# Substitutions in a minibinder against a cupin barrel protein

The starting design is a 77-residue minibinder that sets four strands and a C-terminal loop against its target, a Cupin 2 conserved barrel domain-containing protein from Marasmiineae.

Target sequence: MSSSELPPLRRIVTSHDSQGSSNIQTDSQIIFESTPIAPGINIAPIWKVLEGLPTGDNNISDDGAKRQIEGLAPANGANVQITELAPGTITPNHRTSSIDCNFLLAGELVLVMENGSETVLTQVGDSVVMKGGMHLWKNPSPTQWCRWMTVLMSADPVVVDGKALTPMIK

Starting binder: SVLEMFQEIALKEAKEKYGDNAEVGKADMIDDSNVVVFVNVEFDDGTADVFAYYVKDYDPETGEYEVEEILPSNIFF

Folding the sequences together gives this model.
């Protein structure tokens, strides 16, 4: 149950040699992480930016995927990750102070908004731009895993009638 | 209740680290001895975030347990 049947993915990180010629630093199979405390949800980190843009990351050798974000989203930066949901899995309902670009990679994925609307993503490349809204994701398939990529960029919160809609989970 | 006790444990940990303006957002029993608690925190500057606590291996006869902050960004978003 913790391991999907979806094809493995590859992560390539580039660099430069001492003479400034571009090259490949690492080339690896993506490892999805699962945990008994979030059954049916697997995460693969791609890169995290924690200290704002422009980032200094072009000039350091550490692996940004291994950085840790305190809280749900970076305060000033970005989190790029891939999520998989087991058949029938539903995420918690949550909000971040961010703008998130989501792209379907495999299977089908349902976006559920606060007003109860359900939007089904079915084609690879179907995308959702989440503008700091309360939402959840669900895998509508009783048999197939789904997979999507997120580029989450920290942002000012949504303000309604002068009041910020701050990060939270329900 | 046991769930209320787990929530109070997590809330105490969150308040010690992040400040007094914290409240439980969601708590999920994994089993009778293990729970994940999400805590919504508002900071003095008006910003806010969500933190997660794994309260684990609760023994009802001794009252012993372990608590660990976990990173909610590693679970979903």

Binder I30, V36, Y54 and I70 gather around target I37, while binder F38, N40 and V50 meet the target loop carrying M168 and I169. The binder's tail ends in F76 and F77, which reach target H94 and its neighbours. Every structure and outcome here is predicted, and none comes from measurement.

## F38Y, S73Q, N74W and I75F

Do these substitutions render the binder less effective at binding the target?

Prediction: No, about equally effective, so the start remains the running best. Binder Q73 adds a hydrogen bond to the backbone of target I69, W74 settles against target I43, and F75 spreads onto target T35 and I37. Binder Y38 keeps target I169, but F51 loses target E70. The added contacts bring no clear gain.

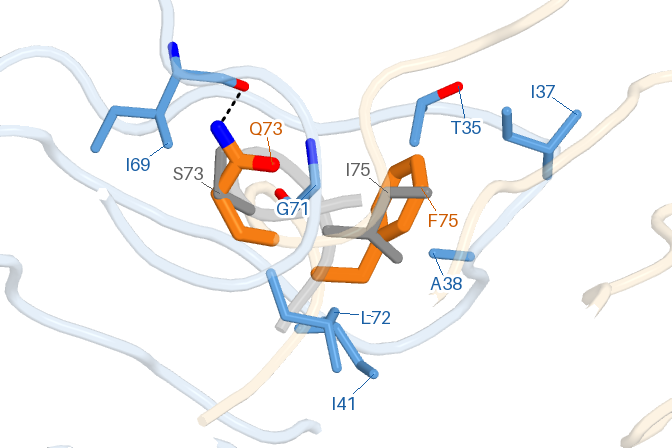
S73Q and I75F near target T35, I37, A38 and I69, with old side chains gray, new ones orange and target residues blue. Throughout, dashed lines are the polar contacts of just the one model drawn; only those that persist from model to model count as bonds in the text.

## N40K and N74I

Is this pair an upgrade?

Prediction: No, a large downgrade. The mutant cannot be placed reliably on the target. Binder N40 normally lies against target M168 and hydrogen-bonds to the backbone of target I169, whereas binder N74 makes only glancing contact. Losing that bond is a plausible cause, though neither substitution is tested alone.

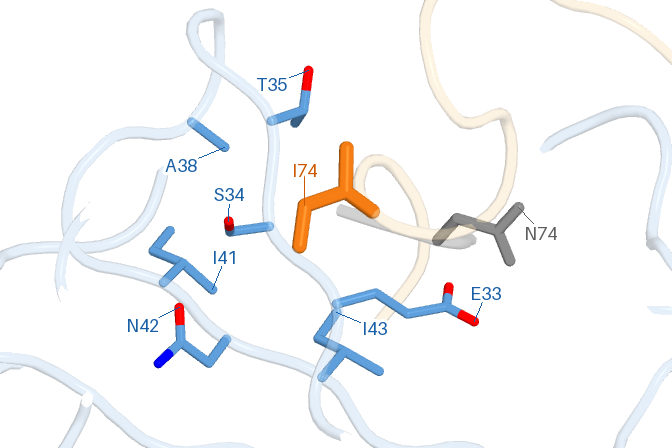
N74I with target T35, A38, I41 and I43.

## Y18F, F51R, S73E and F76M

Is binding worse or better with these substitutions?

Prediction: Neither; it is essentially unchanged, and none is kept. Binder R51 and E73 form salt bridges with target E70 and K48, respectively. Binder M76 gives up target H94 but bonds through its backbone to target Q81, and binder F18 makes no lasting contact. The new charge pairs may barely repay the cost of shedding water.

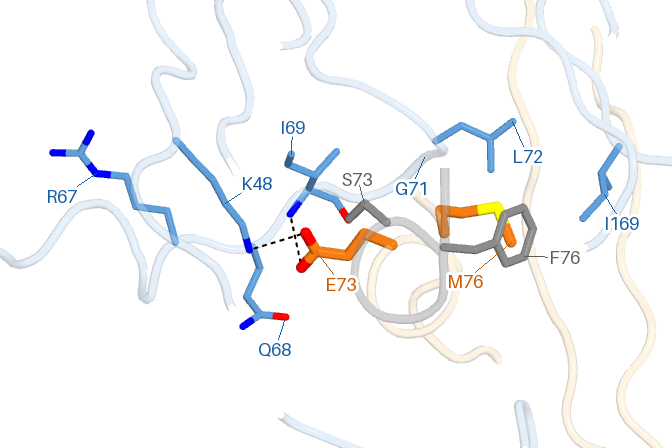
F76M and S73E with target K48, I69, L72 and I169.

## I70A

Will I70A let the binder engage the target more strongly?

Prediction: Yes, more strongly, and this mutant becomes the running best. Alanine on the fourth strand only grazes target I37, where isoleucine rests against it. However, binder Y54 now reaches target P36, and binder I75 reaches target I37. A smaller side chain probably lets its neighbours settle around this target loop.

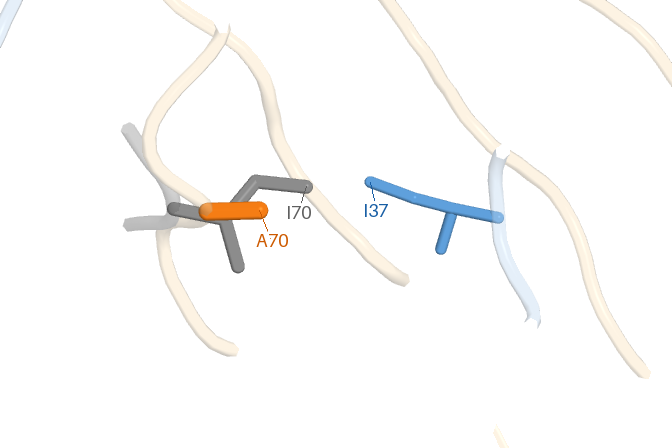
I70A beside target I37.

## F38P

Claim: the F38P mutant is a better binder than the running best. Agree or disagree?

Prediction: Disagree; it binds far worse. Proline still touches target I169, but other contacts go, including binder K26 with target P92 and binder Y54 with target P36. Proline lacks a backbone amide hydrogen and restricts backbone shape, so it probably distorts the second strand.

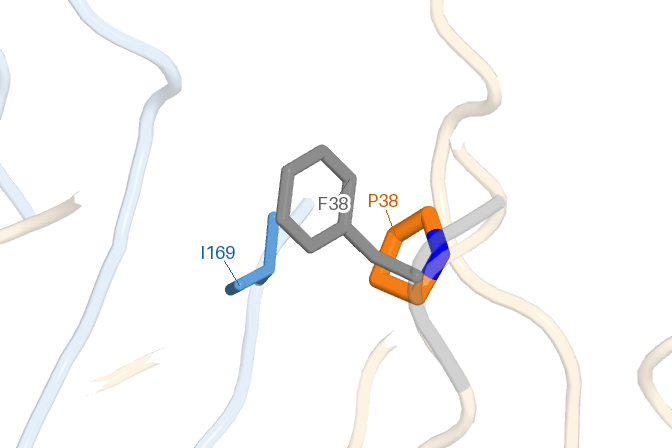
F38P beside target I169.

## I30L, A48R and F51W

Do these strand substitutions make the binder less effective?

Prediction: Yes, less effective. Each keeps its partners: binder L30 meets target I37, R48 meets target T166, and W51 meets target E70 and G71. In the tail, binder S73 loses a backbone hydrogen bond to target Q81, and F76 leaves target L72. The contacts do not reveal which substitution is responsible.

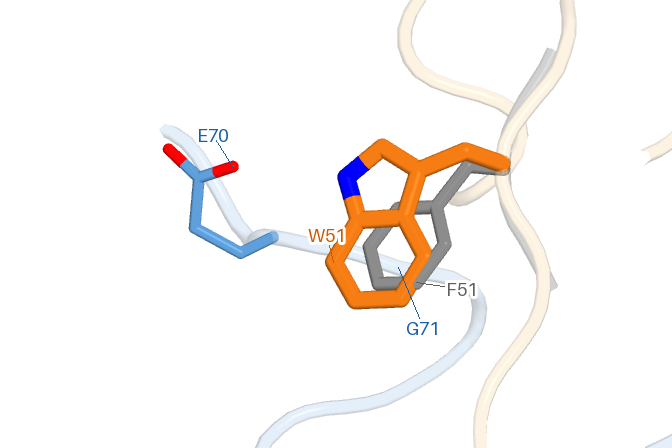
F51W with target E70 and G71.

## V50A and F77A

Is this pair of alanines an upgrade?

Prediction: Yes, an upgrade, and both join I70A in the running best. On the third strand, binder A50 keeps target L72 and I169 while releasing M168. Binder A77 gives up the ring's contacts with target N79, Q81 and L152, but its backbone now hydrogen-bonds to target H135 as well as H94 and W137. A small final residue may seat the chain end better, though either substitution could account for the gain.

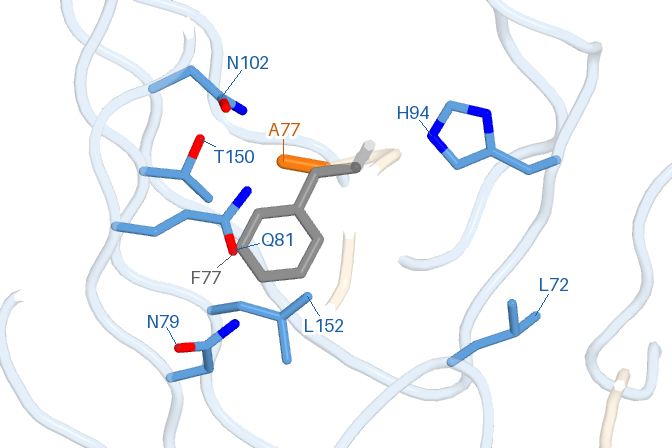
F77A with target N79, Q81, H94, T150 and L152.

## E42W and A50F

Is binding worse or better with E42W and A50F?

Prediction: Worse. Binder F50 adds contacts with target H94, T96 and M168, but its neighbour D49 loses both target G71 and its hydrogen bond to the backbone of target L72. Binder W42 merely brushes target T166. The ring at position 50 may push the third strand out of place.

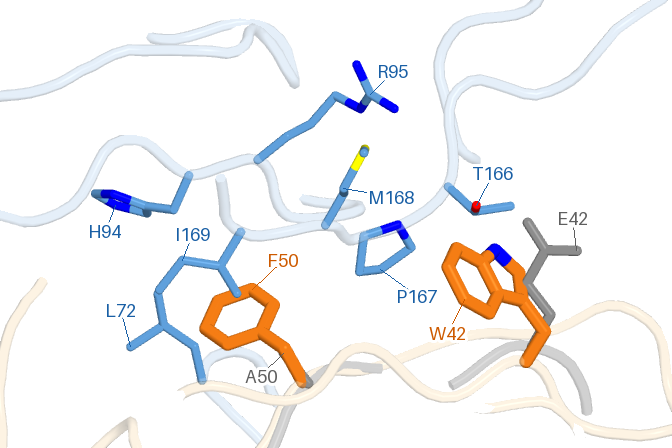
A50F and E42W with target L72, H94, T166, M168 and I169.

## E42D, F51D and F76S

Will these substitutions let the binder engage the target more strongly?

Prediction: No, less strongly. Binder S76 hydrogen-bonds to the backbone of target L72, but abandons the ring's contacts with target T91, P92, H94 and I169. Binder D51 loses target G71, and D42 hardly reaches target T166. Lost nonpolar packing probably outweighs the new bond.

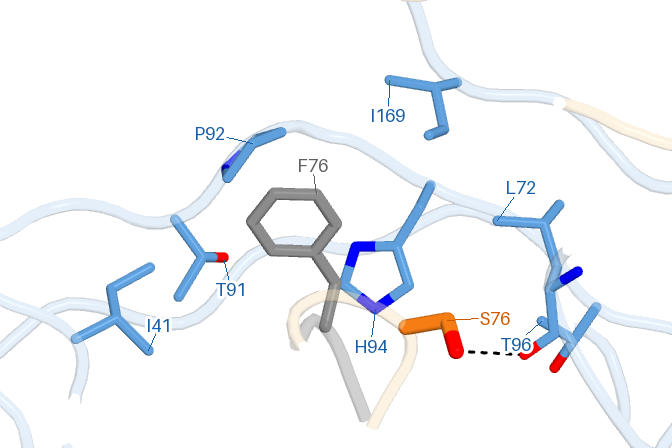
F76S with target L72, T91, P92, H94 and I169.

## K26W, F38Y and I75L

Claim: this mutant is a better binder than the running best. Agree or disagree?

Prediction: Agree, it binds better, and all three substitutions are carried forward. On the first strand, binder W26 adds target I169 to P92 and K170, while Y38 keeps only target I169. Binder L75 trades target A38 and I41 for I43, and N74 gains target I69 and L72. The tail may fit this nonpolar surface better, but the substitutions' effects cannot be separated.

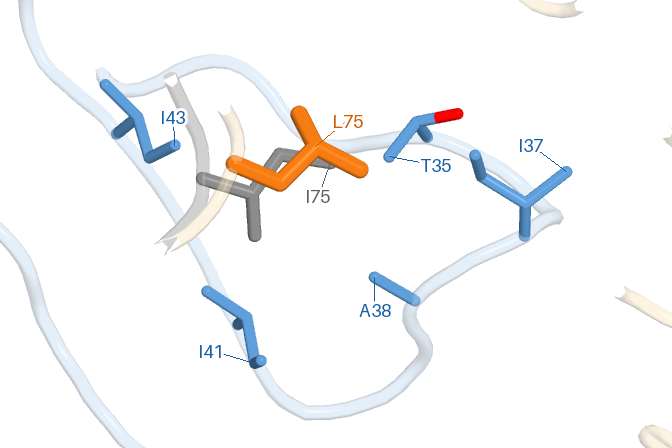
I75L with target T35, I37, A38, I41 and I43.

## M5K, A70I and F76M

Do these substitutions render the binder less effective?

Prediction: Yes, less effective. Binder K5, in the helix, stays clear of the target, and I70 touches target I37 as alanine does. Binder M76 loses target I41 and T91 while gaining a backbone bond to target Q81, and binder W26 slips off target P92 and I169. Given the I70A result, restored bulk at position 70 is a reasonable suspect.

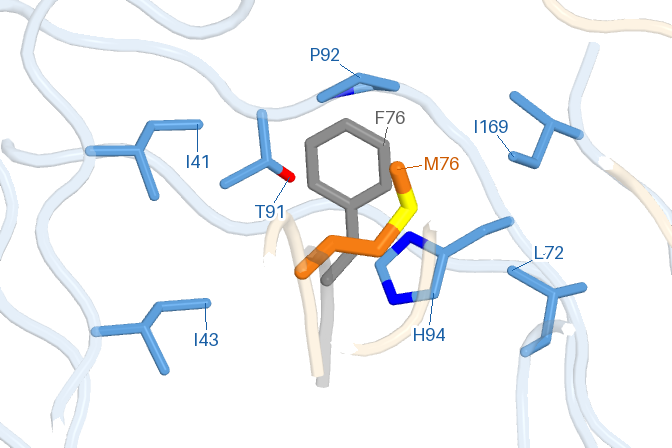
F76M with target I41, T91, P92, H94 and I169.

## Y54R

Is Y54R an upgrade?

Prediction: No, a downgrade. Arginine on the third strand still meets target P36 and I37, but binder S73 loses its hydrogen bond to the backbone of target G71, and L75 leaves target I43. A flat aromatic ring probably suits proline and isoleucine better than a flexible, charged chain does.

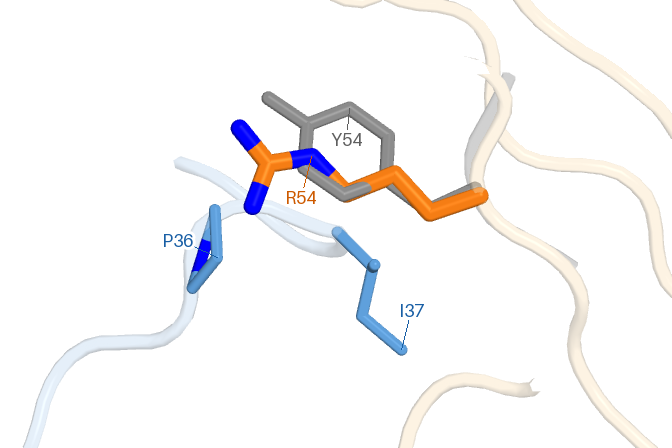
Y54R with target P36 and I37.

## G25Q and Y54T

Is binding worse or better with this pair?

Prediction: Far worse. Binder Q25 presses on target I169 and K170, which glycine only skims, and neighbouring W26 loses target K170. The shorter binder T54 misses target P36, and A70 loses target I37. Crowding on the first strand and removal of the tyrosine ring may both contribute.

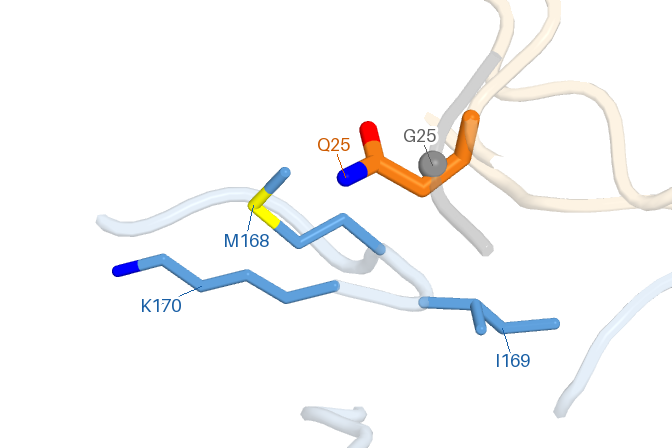
G25Q with target M168, I169 and K170.

## I30R and Y38H

Will these substitutions let the binder hold the target more strongly?

Prediction: No, less strongly. Binder R30 replaces packing against target I37 with hydrogen bonds to the backbone of target P36 and I37. Binder H38 keeps target I169, but W26 loses it, and binder N74 leaves target I69 and L72. Both substitutions put more polar groups beside target isoleucines, which may explain the loss.

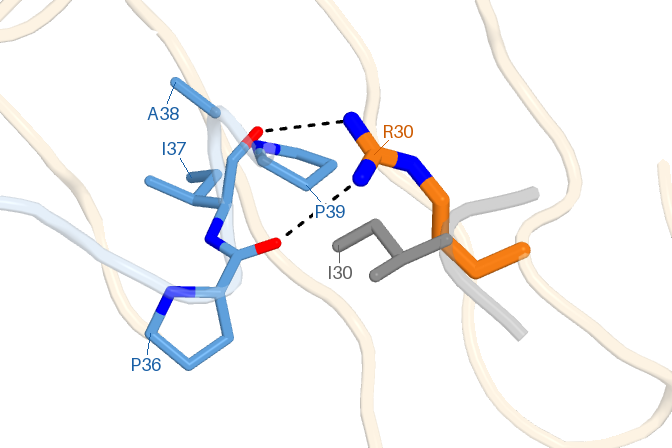
I30R with target P36, I37, A38 and P39.

## W26K, V55A, L71S and F76M

Claim: this mutant binds better than the running best. Agree or disagree?

Prediction: Agree, it binds better and becomes the running best. Binder M76 keeps target H94 and I169 and exchanges target I41, T91 and P92 for L72 and T96. The restored binder K26 touches only target K170, S71 makes faint contacts, and A55 has no steady partner. Nearby, binder P72 gains target G71 and L72, and S73 gains target I69, although N74 loses target I69 and L72. The tail appears to reseat itself.

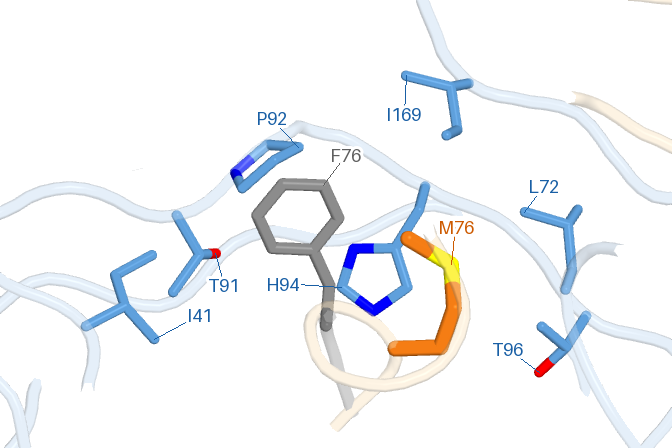
F76M with target L72, H94, T96 and I169.

## M76F

Does M76F alone make the binder less effective?

Prediction: Yes, less effective. The ring returns to target I41, T91 and P92 at the expense of L72 and T96. Binder N74 loses target I43, and L75 loses target I41 and P92. This isolates a benefit of methionine in this design, perhaps because its flexible chain leaves room for binder L75. Earlier mutants containing F76M show no gain, so its company seems to matter.

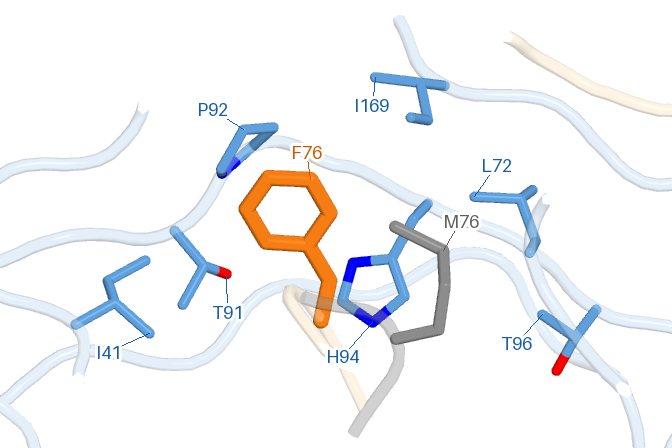
M76F with target I41, L72, T91, P92 and T96.

## N40I, D49F and N74W

Is this set of substitutions an upgrade?

Prediction: No, a severe downgrade, with no dependable bound arrangement to inspect. In the running best, binder N40 and D49 hydrogen-bond to the backbone of target I169 and L72, respectively, and the nonpolar replacements cannot do so. Binder N74 sits against target I43, where tryptophan might crowd. Any of these could contribute.

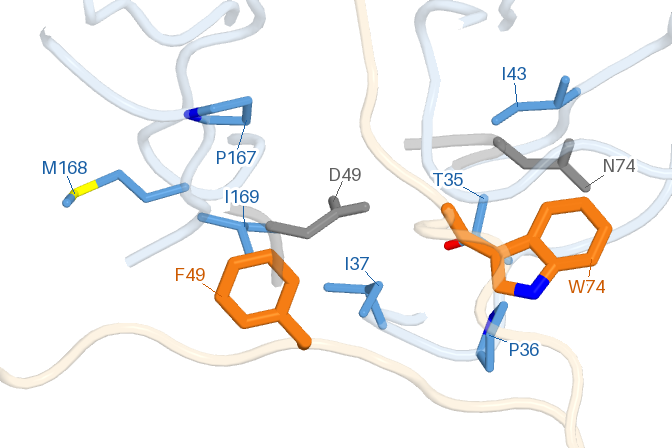
N74W and D49F with target T35, I37, I43, M168 and I169.

## F51Y and M76F

Is binding worse or better with F51Y and M76F?

Prediction: Worse. Binder Y51 barely reaches target G71, which phenylalanine lies against, and binder P72 loses that glycine too. Binder F76 again takes up target I41 and P92 as L75 loses them. M76F is unfavorable alone, so the role of F51Y is uncertain.

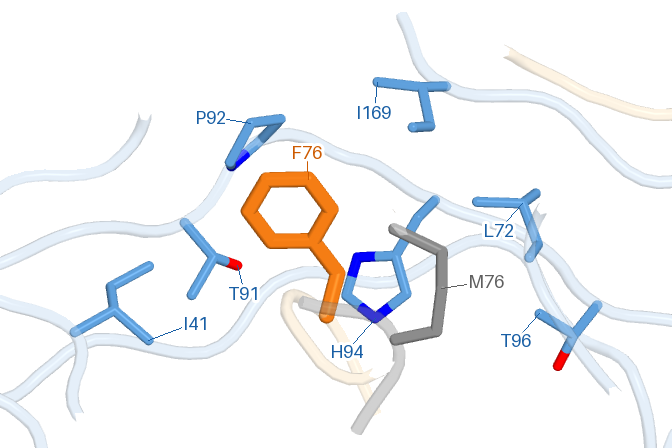
M76F with target I41, P92, H94 and I169.

## The final design and what the target favors

The overall best is the mutant made with W26K, V55A, L71S and F76M. Relative to the start, it carries F38Y, V50A, V55A, I70A, L71S, I75L, F76M and F77A. It is predicted to bind far better than the start, and its interface is modelled with confidence.

Final binder: SVLEMFQEIALKEAKEKYGDNAEVGKADMIDDSNVVVYVNVEFDDGTADAFAYYAKDYDPETGEYEVEEASPSNLMA

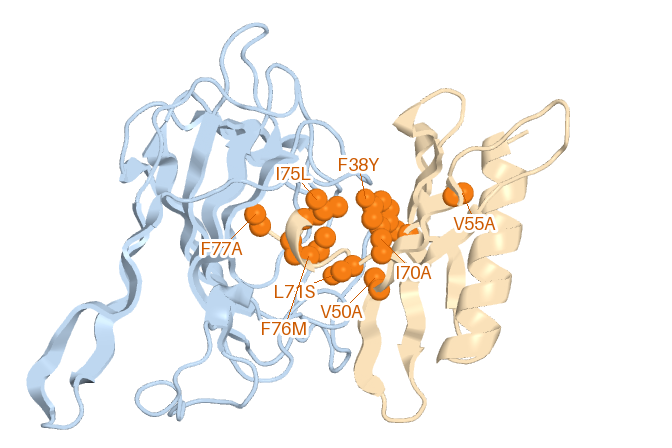
The whole final complex, with the target pale blue, the binder pale orange and side chains that differ from the start as orange spheres.

Around target P36 and I37, the predictions favor a nonpolar cluster with room to settle: binder I30 and V36, an aromatic Y54 and a small A70. Near target L72 and I169, they favor an aromatic ring at binder position 38 and a small residue at 50, with binder N40 and D49 hydrogen-bonding to the target backbone and F51 resting on target G71.

In the binder's tail, they favor leucine at 75, flexible methionine at 76 and a small residue at 77, whose backbone reaches target H94, H135 and W137. Single substitutions support A70, Y54 and M76, while the other preferences rest mostly on grouped changes or modelled contacts.

The predictions argue against proline in the second strand, bulk at binder positions 25, 50 and 70, arginine beside target I37, and replacing the polar side chains at binder positions 40 and 49. They tend to favor side chains that let their neighbours fit over those that simply touch more of the target.